Biochemist: The target is a thioredoxin domain-containing protein from Bacteroidota: MKVINRTILWICTALFCVSCKKEVKVDKTVTLPFFNSAVFTPEWISEDSKEYNTIHKIGDFSLINQEGETITNENYKGKIYVADFFFVSCPGICPVLEKNMSTLQEKYKKDADVQLLSHTVMPVKDSVPVLKQYALENGIDSEKWNLVTGDKELIYDLARTSYFADEDFVKTQDKDAFIHTENFILVDKRGRIRGVYNGTIQLEIKRLIRHIDLLKKEI

The starting design is a 90-residue minibinder: MKKKNAKKLAKLMKRAIADDAAYAGDEKDYEEGSEILEEAFEKVEDDDGDFDADKFAAALIEKFKAKFGDDAYPILVEYYNELKEELEEE

Computed backbone of the complex, before any changes:
Amino acid sequence: MKVINRTILWICTALFCVSCKKEVKVDKTVTLPFFNSAVFTPEWISEDSKEYNTIHKIGDFSLINQEGETITNENYKGKIYVADFFFVSCPGICPVLEKNMSTLQEKYKKDADVQLLSHTVMPVKDSVPVLKQYALENGIDSEKWNLVTGDKELIYDLARTSYFADEDFVKTQDKDAFIHTENFILVDKRGRIRGVYNGTIQLEIKRLIRHIDLLKKEI
Amino acid sequence: MKKKNAKKLAKLMKRAIADDAAYAGDEKDYEEGSEILEEAFEKVEDDDGDFDADKFAAALIEKFKAKFGDDAYPILVEYYNELKEELEEE
Repeated sequence: MKVINRTILWICTALFCVSCKKEVKVDKTVTLPFFNSAVFTPEWISEDSKEYNTIHKIGDFSLINQEGETITNENYKGKIYVADFFFVSCPGICPVLEKNMSTLQEKYKKDADVQLLSHTVMPVKDSVPVLKQYALENGIDSEKWNLVTGDKELIYDLARTSYFADEDFVKTQDKDAFIHTENFILVDKRGRIRGVYNGTIQLEIKRLIRHIDLLKKEI
Repeated sequence: MKKKNAKKLAKLMKRAIADDAAYAGDEKDYEEGSEILEEAFEKVEDDDGDFDADKFAAALIEKFKAKFGDDAYPILVEYYNELKEELEEE
């Protein structure tokens, strides 16, 4: 049964699948959609439309990074950024997420328009000194990548209502539920969500990079 | 493949269709691709809800090739195989 899939995979891989090369040569104008809700249904919204003025934006925040600096929406104004959620003692998927965020840090290290933002979901335990040590151990540069801690209620409100990182929250309304997501969220220069990606999967990281490059062409 | 992981696979593939600049530049492309994906999943479930990954892959290739041409389905096959490997390692 799996022989057919592996044969198809081998042929595509071994023969340098023509479709992979043709994918780079897109003929039509490409625009990224907007995401206005936790179900992540894409919406293509024109600048000329009435709906353009009501596109979902990341809410106001004031948090503290691994250097003890206050980080707010102003630090990201006019920047494209990738947001995620983590905690330092996470033994499972968080090392994979951190490694893939590090790939983005390296890719965009010389690009002043692209930034990274990681929110701890355990801010009481993940204090500024804890985040500083974690950043040193993993080569995380605060000029490119903020690890933020602060008020737990604020972080969880951001996760649920701004980044949609708790898929069940709309149904459960459980404010005590632990935030657990593997998603990277792409936010444009005006604070709007333009994509959602599984941060544990390499092909998703390649898709995210391509979408960042598309966003860099937007005004 | 476990039913939970098959649902996760379907969700991730719908995201790729929705956000992939090569295939879904507008709402129409997203709707058409999403319908094809859902049809492929329906044909490969039996009465017990078991998921046949090889049958799904074959149906997906056939339907996307028929609808979008030869350029569309290889990228989705690459997505499927990589996602399948990731989900089966869990």

Where does it sit?

Structural biologist: Binder helices 1 and 2 meet the target loop carrying P42 and W44, while helices 1 and 4 meet the target helix carrying L203, E204, R207, R210 and H211. All structures and outcomes here are computed, with no lab measurement behind them. Each mutant is built on and compared with the incumbent, the best design so far.

Biochemist: Does A18S improve recognition of the target?

Structural biologist: No, predicted recognition is about the same, so the starting design stays. In helix 1, alanine rests against target P42, while serine only grazes P42 and W44.

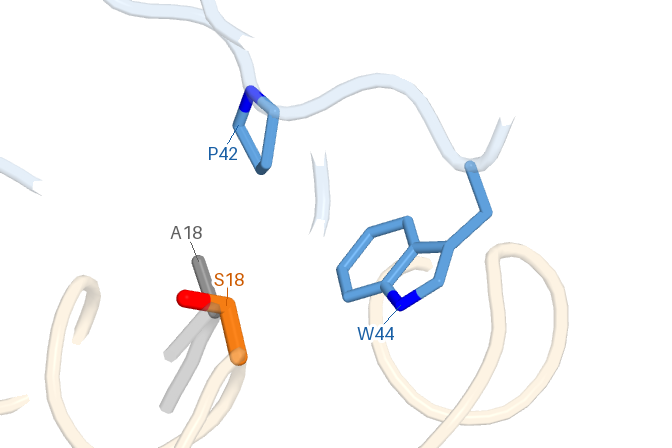
A18S beside target P42 and W44, with the old side chain gray, the new one orange and target residues blue. The close-ups each come from a single predicted structure, whose polar contacts are dashed; only those that persist from model to model count as bonds in the text.

Biochemist: Rate A22S/E27Q: helps, hurts, or neutral?

Structural biologist: It helps in the prediction and becomes the incumbent. Both original residues make only glancing contact. In a shifted pose, binder S22 hydrogen-bonds to the target's T31 backbone, and Q27, in helix 2, bonds to the backbone of target P42 and W44 while lying against W44. Neutral hydrogen-bonding groups seem to suit this exposed backbone, though the credit cannot be divided.

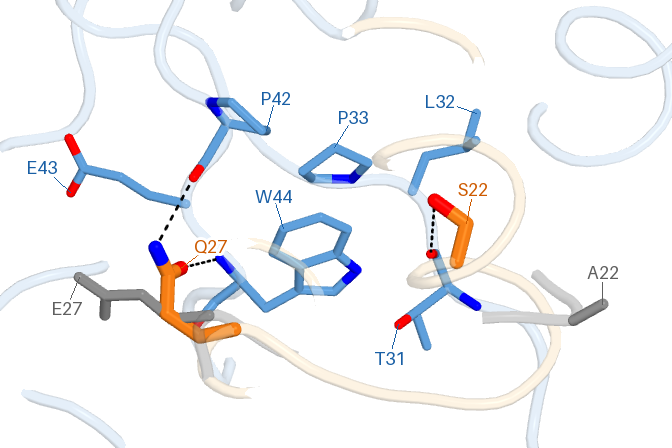
A22S/E27Q near target T31, P42 and W44, with the old binder laid onto the new pose.

Biochemist: Does A18W/Q27F make the binder less effective?

Structural biologist: Yes, it is predicted to be far less effective, with no reliable placement on the target. Phenylalanine cannot make binder Q27's side-chain hydrogen bonds, and tryptophan may crowd target P42.

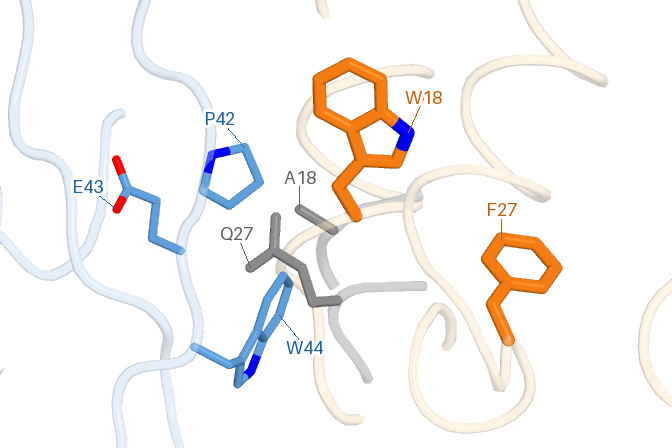
A18W/Q27F beside target P42, E43 and W44.

Biochemist: What does K8R/Q27F do to the interaction?

Structural biologist: It greatly loosens the predicted interaction, again leaving the pose uncertain. Binder K8 forms a salt bridge with target E182, and arginine keeps that charge. Suspicion therefore falls on the recurring Q27F, although it never appears alone.

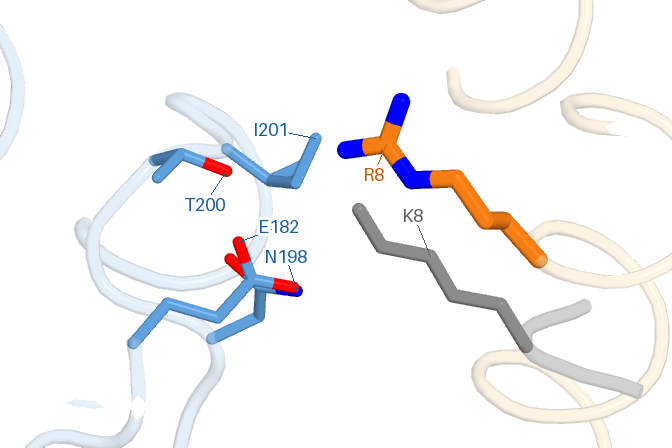
K8R with target E182, N198, T200 and I201.

Biochemist: Can I order R15H without worrying about losing binding?

Structural biologist: Predicted binding improves greatly, and this is the new incumbent. In helix 1, arginine pairs with target E204 but sits close to the like charge of target R207. Histidine nestles against both and hydrogen-bonds to each as the pose shifts. A smaller, mostly neutral side chain plausibly removes the repulsion while still engaging both charges.

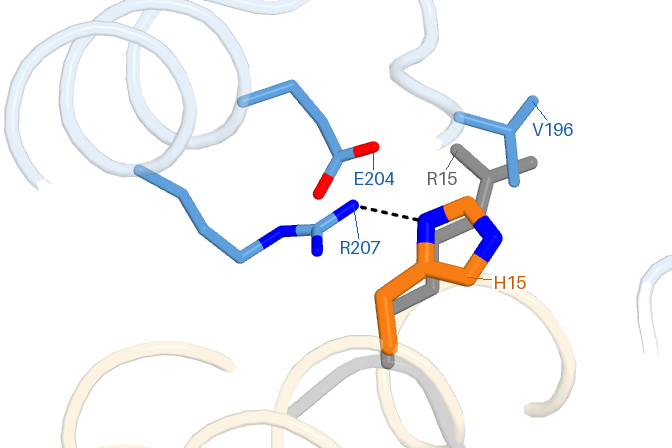
R15H near target V196, E204 and R207, with the old binder laid onto the new pose.

Biochemist: Does V77H/Y79F improve recognition?

Structural biologist: No, predicted recognition worsens. In binder helix 4, position 77 has no lasting contact either way. Y79 hydrogen-bonds to target E204, R207 and the L203 backbone, whereas phenylalanine keeps only the packing against L203. The missing hydroxyl may matter, but V77H could contribute too.

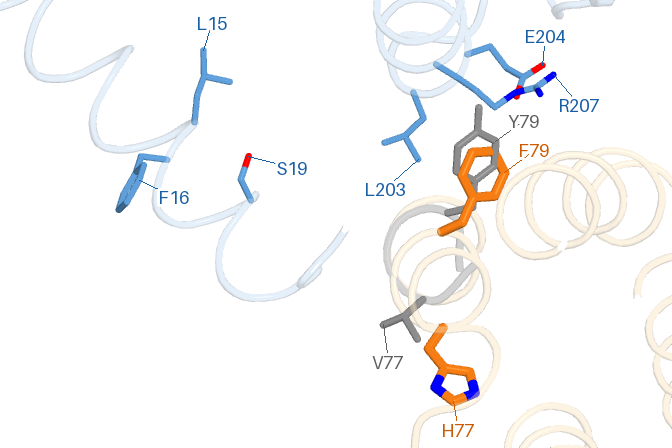
V77H/Y79F with target residues including L203, E204 and R207.

Biochemist: How do you rate Y79N/E88Q?

Structural biologist: It hurts in the prediction. Asparagine also touches target L203 without making tyrosine's hydrogen bonds, and binder position 88 has no steady contact before or after. New salt bridges elsewhere, including binder E82 to target K206, apparently do not compensate.

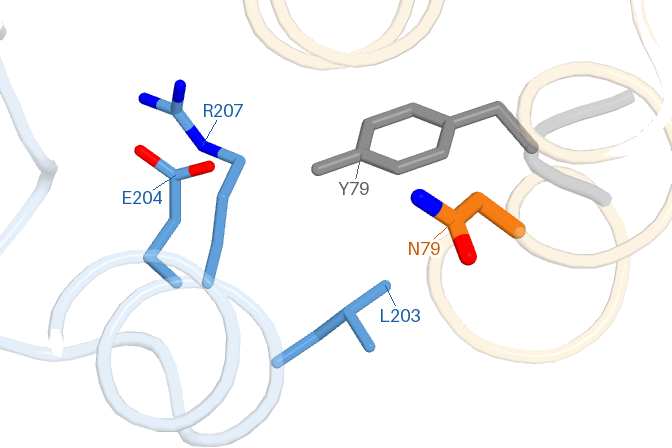
Y79N beside target L203, E204 and R207.

Biochemist: Does A24S/E90Q make the binder less effective?

Structural biologist: No, it is predicted to be more effective, and both substitutions carry forward. Their own contacts hardly explain it: position 24 makes no steady contact, and the terminal Q90 just brushes target T200 and I201. The shifted pose adds salt bridges from binder K8 and D19 to target E182 and R207, respectively, and a hydrogen bond from binder S22 to target W44. Binder Y79 loses its bonds to target L203 and E204.

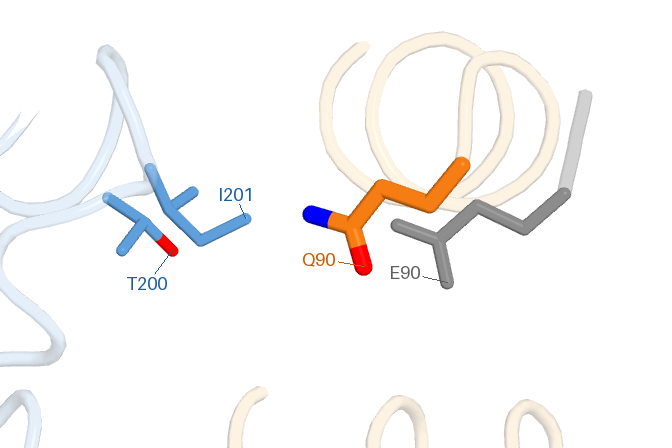
E90Q near target T200 and I201, with the old binder laid onto the new pose.

Biochemist: Say what A18F/G25I does to the interaction.

Structural biologist: It loosens the modelled interaction sharply. Phenylalanine reaches target W44, while isoleucine, like the loop glycine it replaces, only skims target T31 and W44. The added bulk may displace helix 1, since binder H15 loses target E204 and binder D19 loses its bridge to target R207.

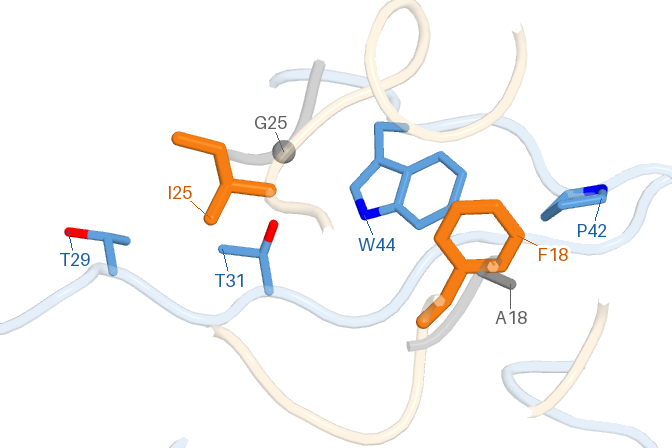
A18F/G25I with target T29, T31, P42 and W44.

Biochemist: Is D19H safe to order?

Structural biologist: No, binding is expected to drop steeply. This helix 1 aspartate forms salt bridges with target R207 and R210 and a hydrogen bond with H211. Histidine touches more residues, including target F35 and G195, but gives up both bridges, and binder H15 loses its hydrogen bonds. This basic patch appears to favor negative charge over extra packing.

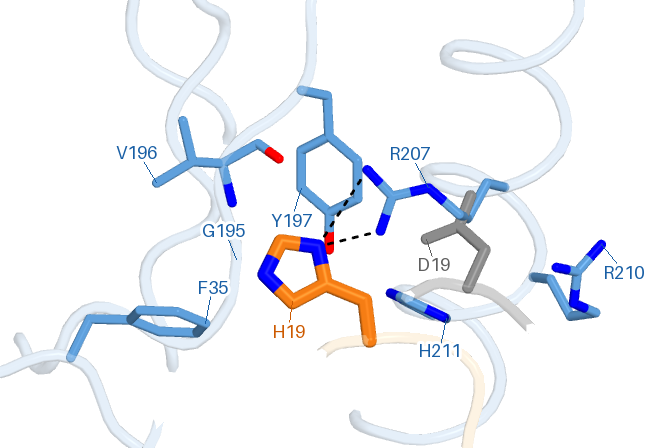
D19H with target residues including F35, G195, R207, R210 and H211.

Biochemist: Does K8A/G25R confer better recognition?

Structural biologist: No, predicted recognition is far worse. Alanine removes the salt bridge to target E182, and arginine lies against target K28, another positive residue. Binder A21 also leaves target W44. Either substitution could be responsible.

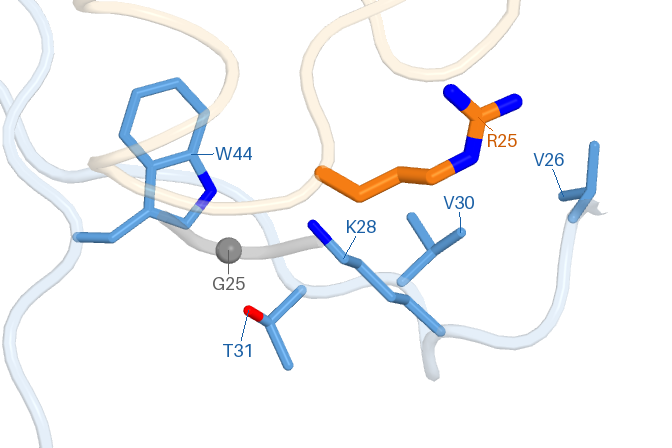
G25R with target V26, K28, V30, T31 and W44.

Biochemist: Y23L/Y79P: helps, hurts, or neutral?

Structural biologist: Neutral in the prediction, so the incumbent stays. Binder Y23 rests on target V26 and V30, while binder Y79 now lies against target L203 and R207 and bonds to R210. Both replacements make only faint contact, and proline usually disturbs a helix, so the contacts do not explain this tolerance. It cautions against calling Y79 essential.

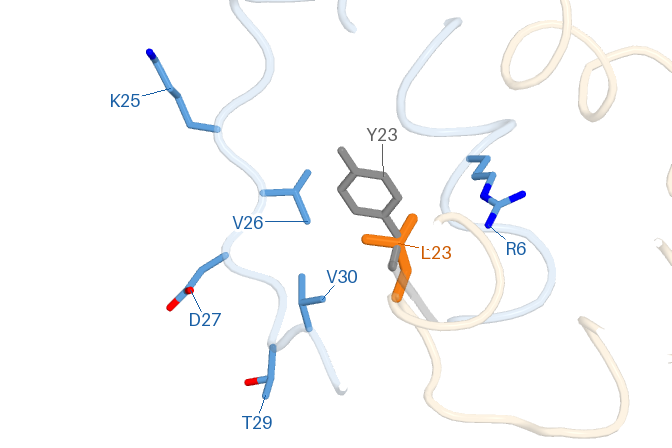
Y23L with target residues including V26, T29 and V30.

Biochemist: Does D70E/L87N render the binder less effective?

Structural biologist: Yes, far less, by prediction. Loop position 70 has no steady target contact either way, and L87N loses only a light touch on target I201. Yet binder L12 and H15 both lose target E204. Asparagine might unsettle helix 4, but the direct contacts explain little.

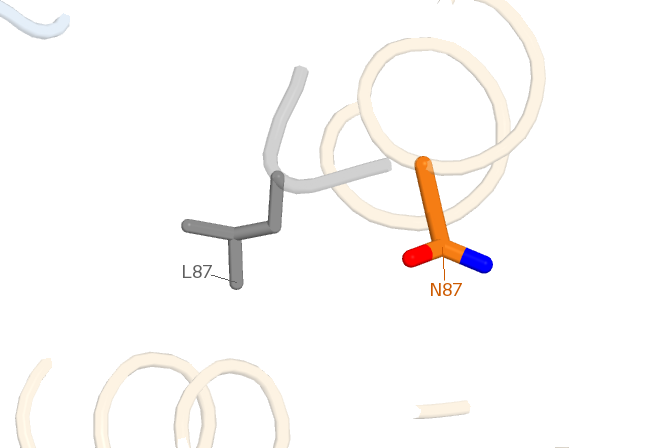
L87N, with the old binder laid onto the new pose and no target residue close enough to draw.

Biochemist: What does G25P/E82L do to the interaction?

Structural biologist: It is predicted to loosen it greatly. In helix 4, leucine keeps the contact with target L203 but forfeits the salt bridge to K206. Proline meets target W44, while binder A21 loses that contact and binder H15 loses target E204. The lost charge, a stiffer loop or both may be the cause.

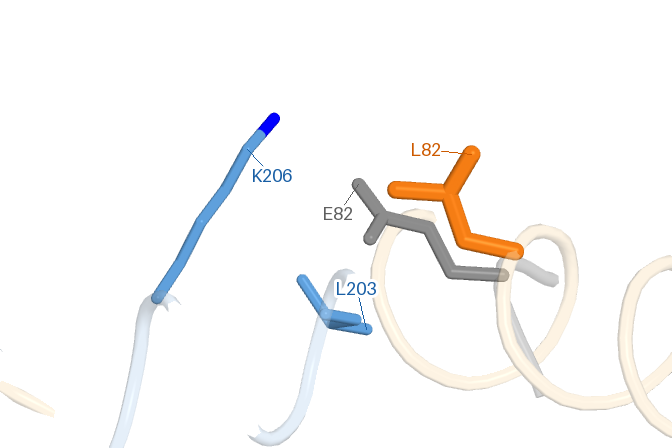
E82L beside target L203 and K206.

Biochemist: Can I order D20N/Y30Q and expect to keep binding?

Structural biologist: No, predicted binding falls sharply, and no dependable pose emerges. Binder D20 has no steady contact in the incumbent, whereas Y30, in helix 2, lies against target P42 and W44. Losing that aromatic surface is the likelier cause, though it is not isolated.

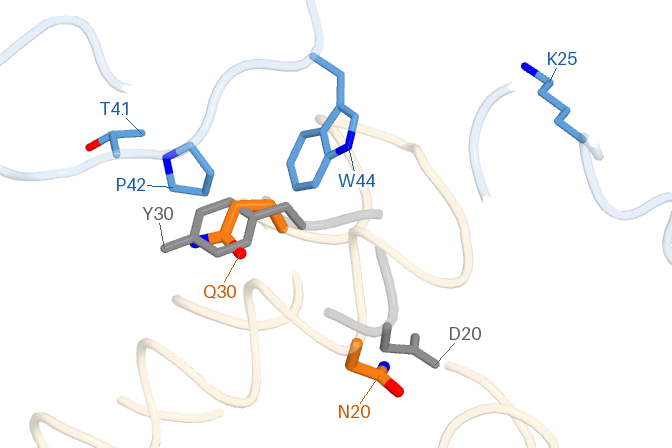
D20N/Y30Q with target K25, T41, P42 and W44.

Biochemist: Which design comes out best?

Structural biologist: The one carrying R15H/A22S/A24S/E27Q/E90Q, predicted to be far better than the start, with a confidently modelled interface: MKKKNAKKLAKLMKHAIADDASYSGDQKDYEEGSEILEEAFEKVEDDDGDFDADKFAAALIEKFKAKFGDDAYPILVEYYNELKEELEEQ

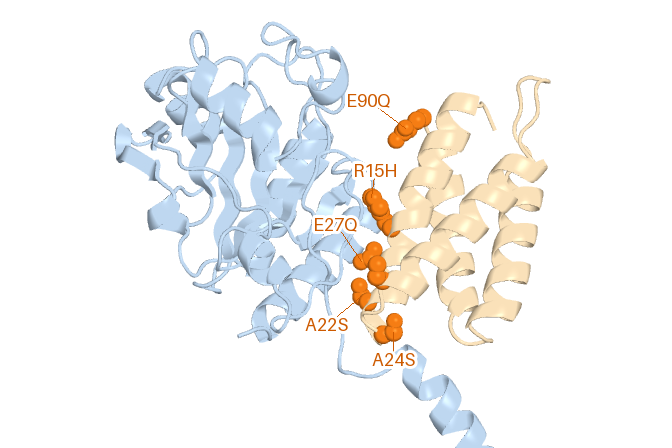
The final complex, with the target pale blue, the binder pale orange and the side chains changed from the start as orange spheres.

Biochemist: So what does this target want from a binder?

Structural biologist: Along the target helix, the predictions favor histidine at binder position 15, facing target E204 and R207, and an acid at 19, facing R207 and R210. Single substitutions support both.

The other preferences rest on paired substitutions. At the target loops, they are neutral hydrogen-bonding side chains at binder positions 22 and 27, an aromatic at 30, a small residue at 18 and glycine at 25. Binder K8 and E82 complement target E182 and K206, while the evidence at position 79 is mixed. The predictions argue against bulk at 18 or 25, phenylalanine at 27, and trading salt bridges for packing.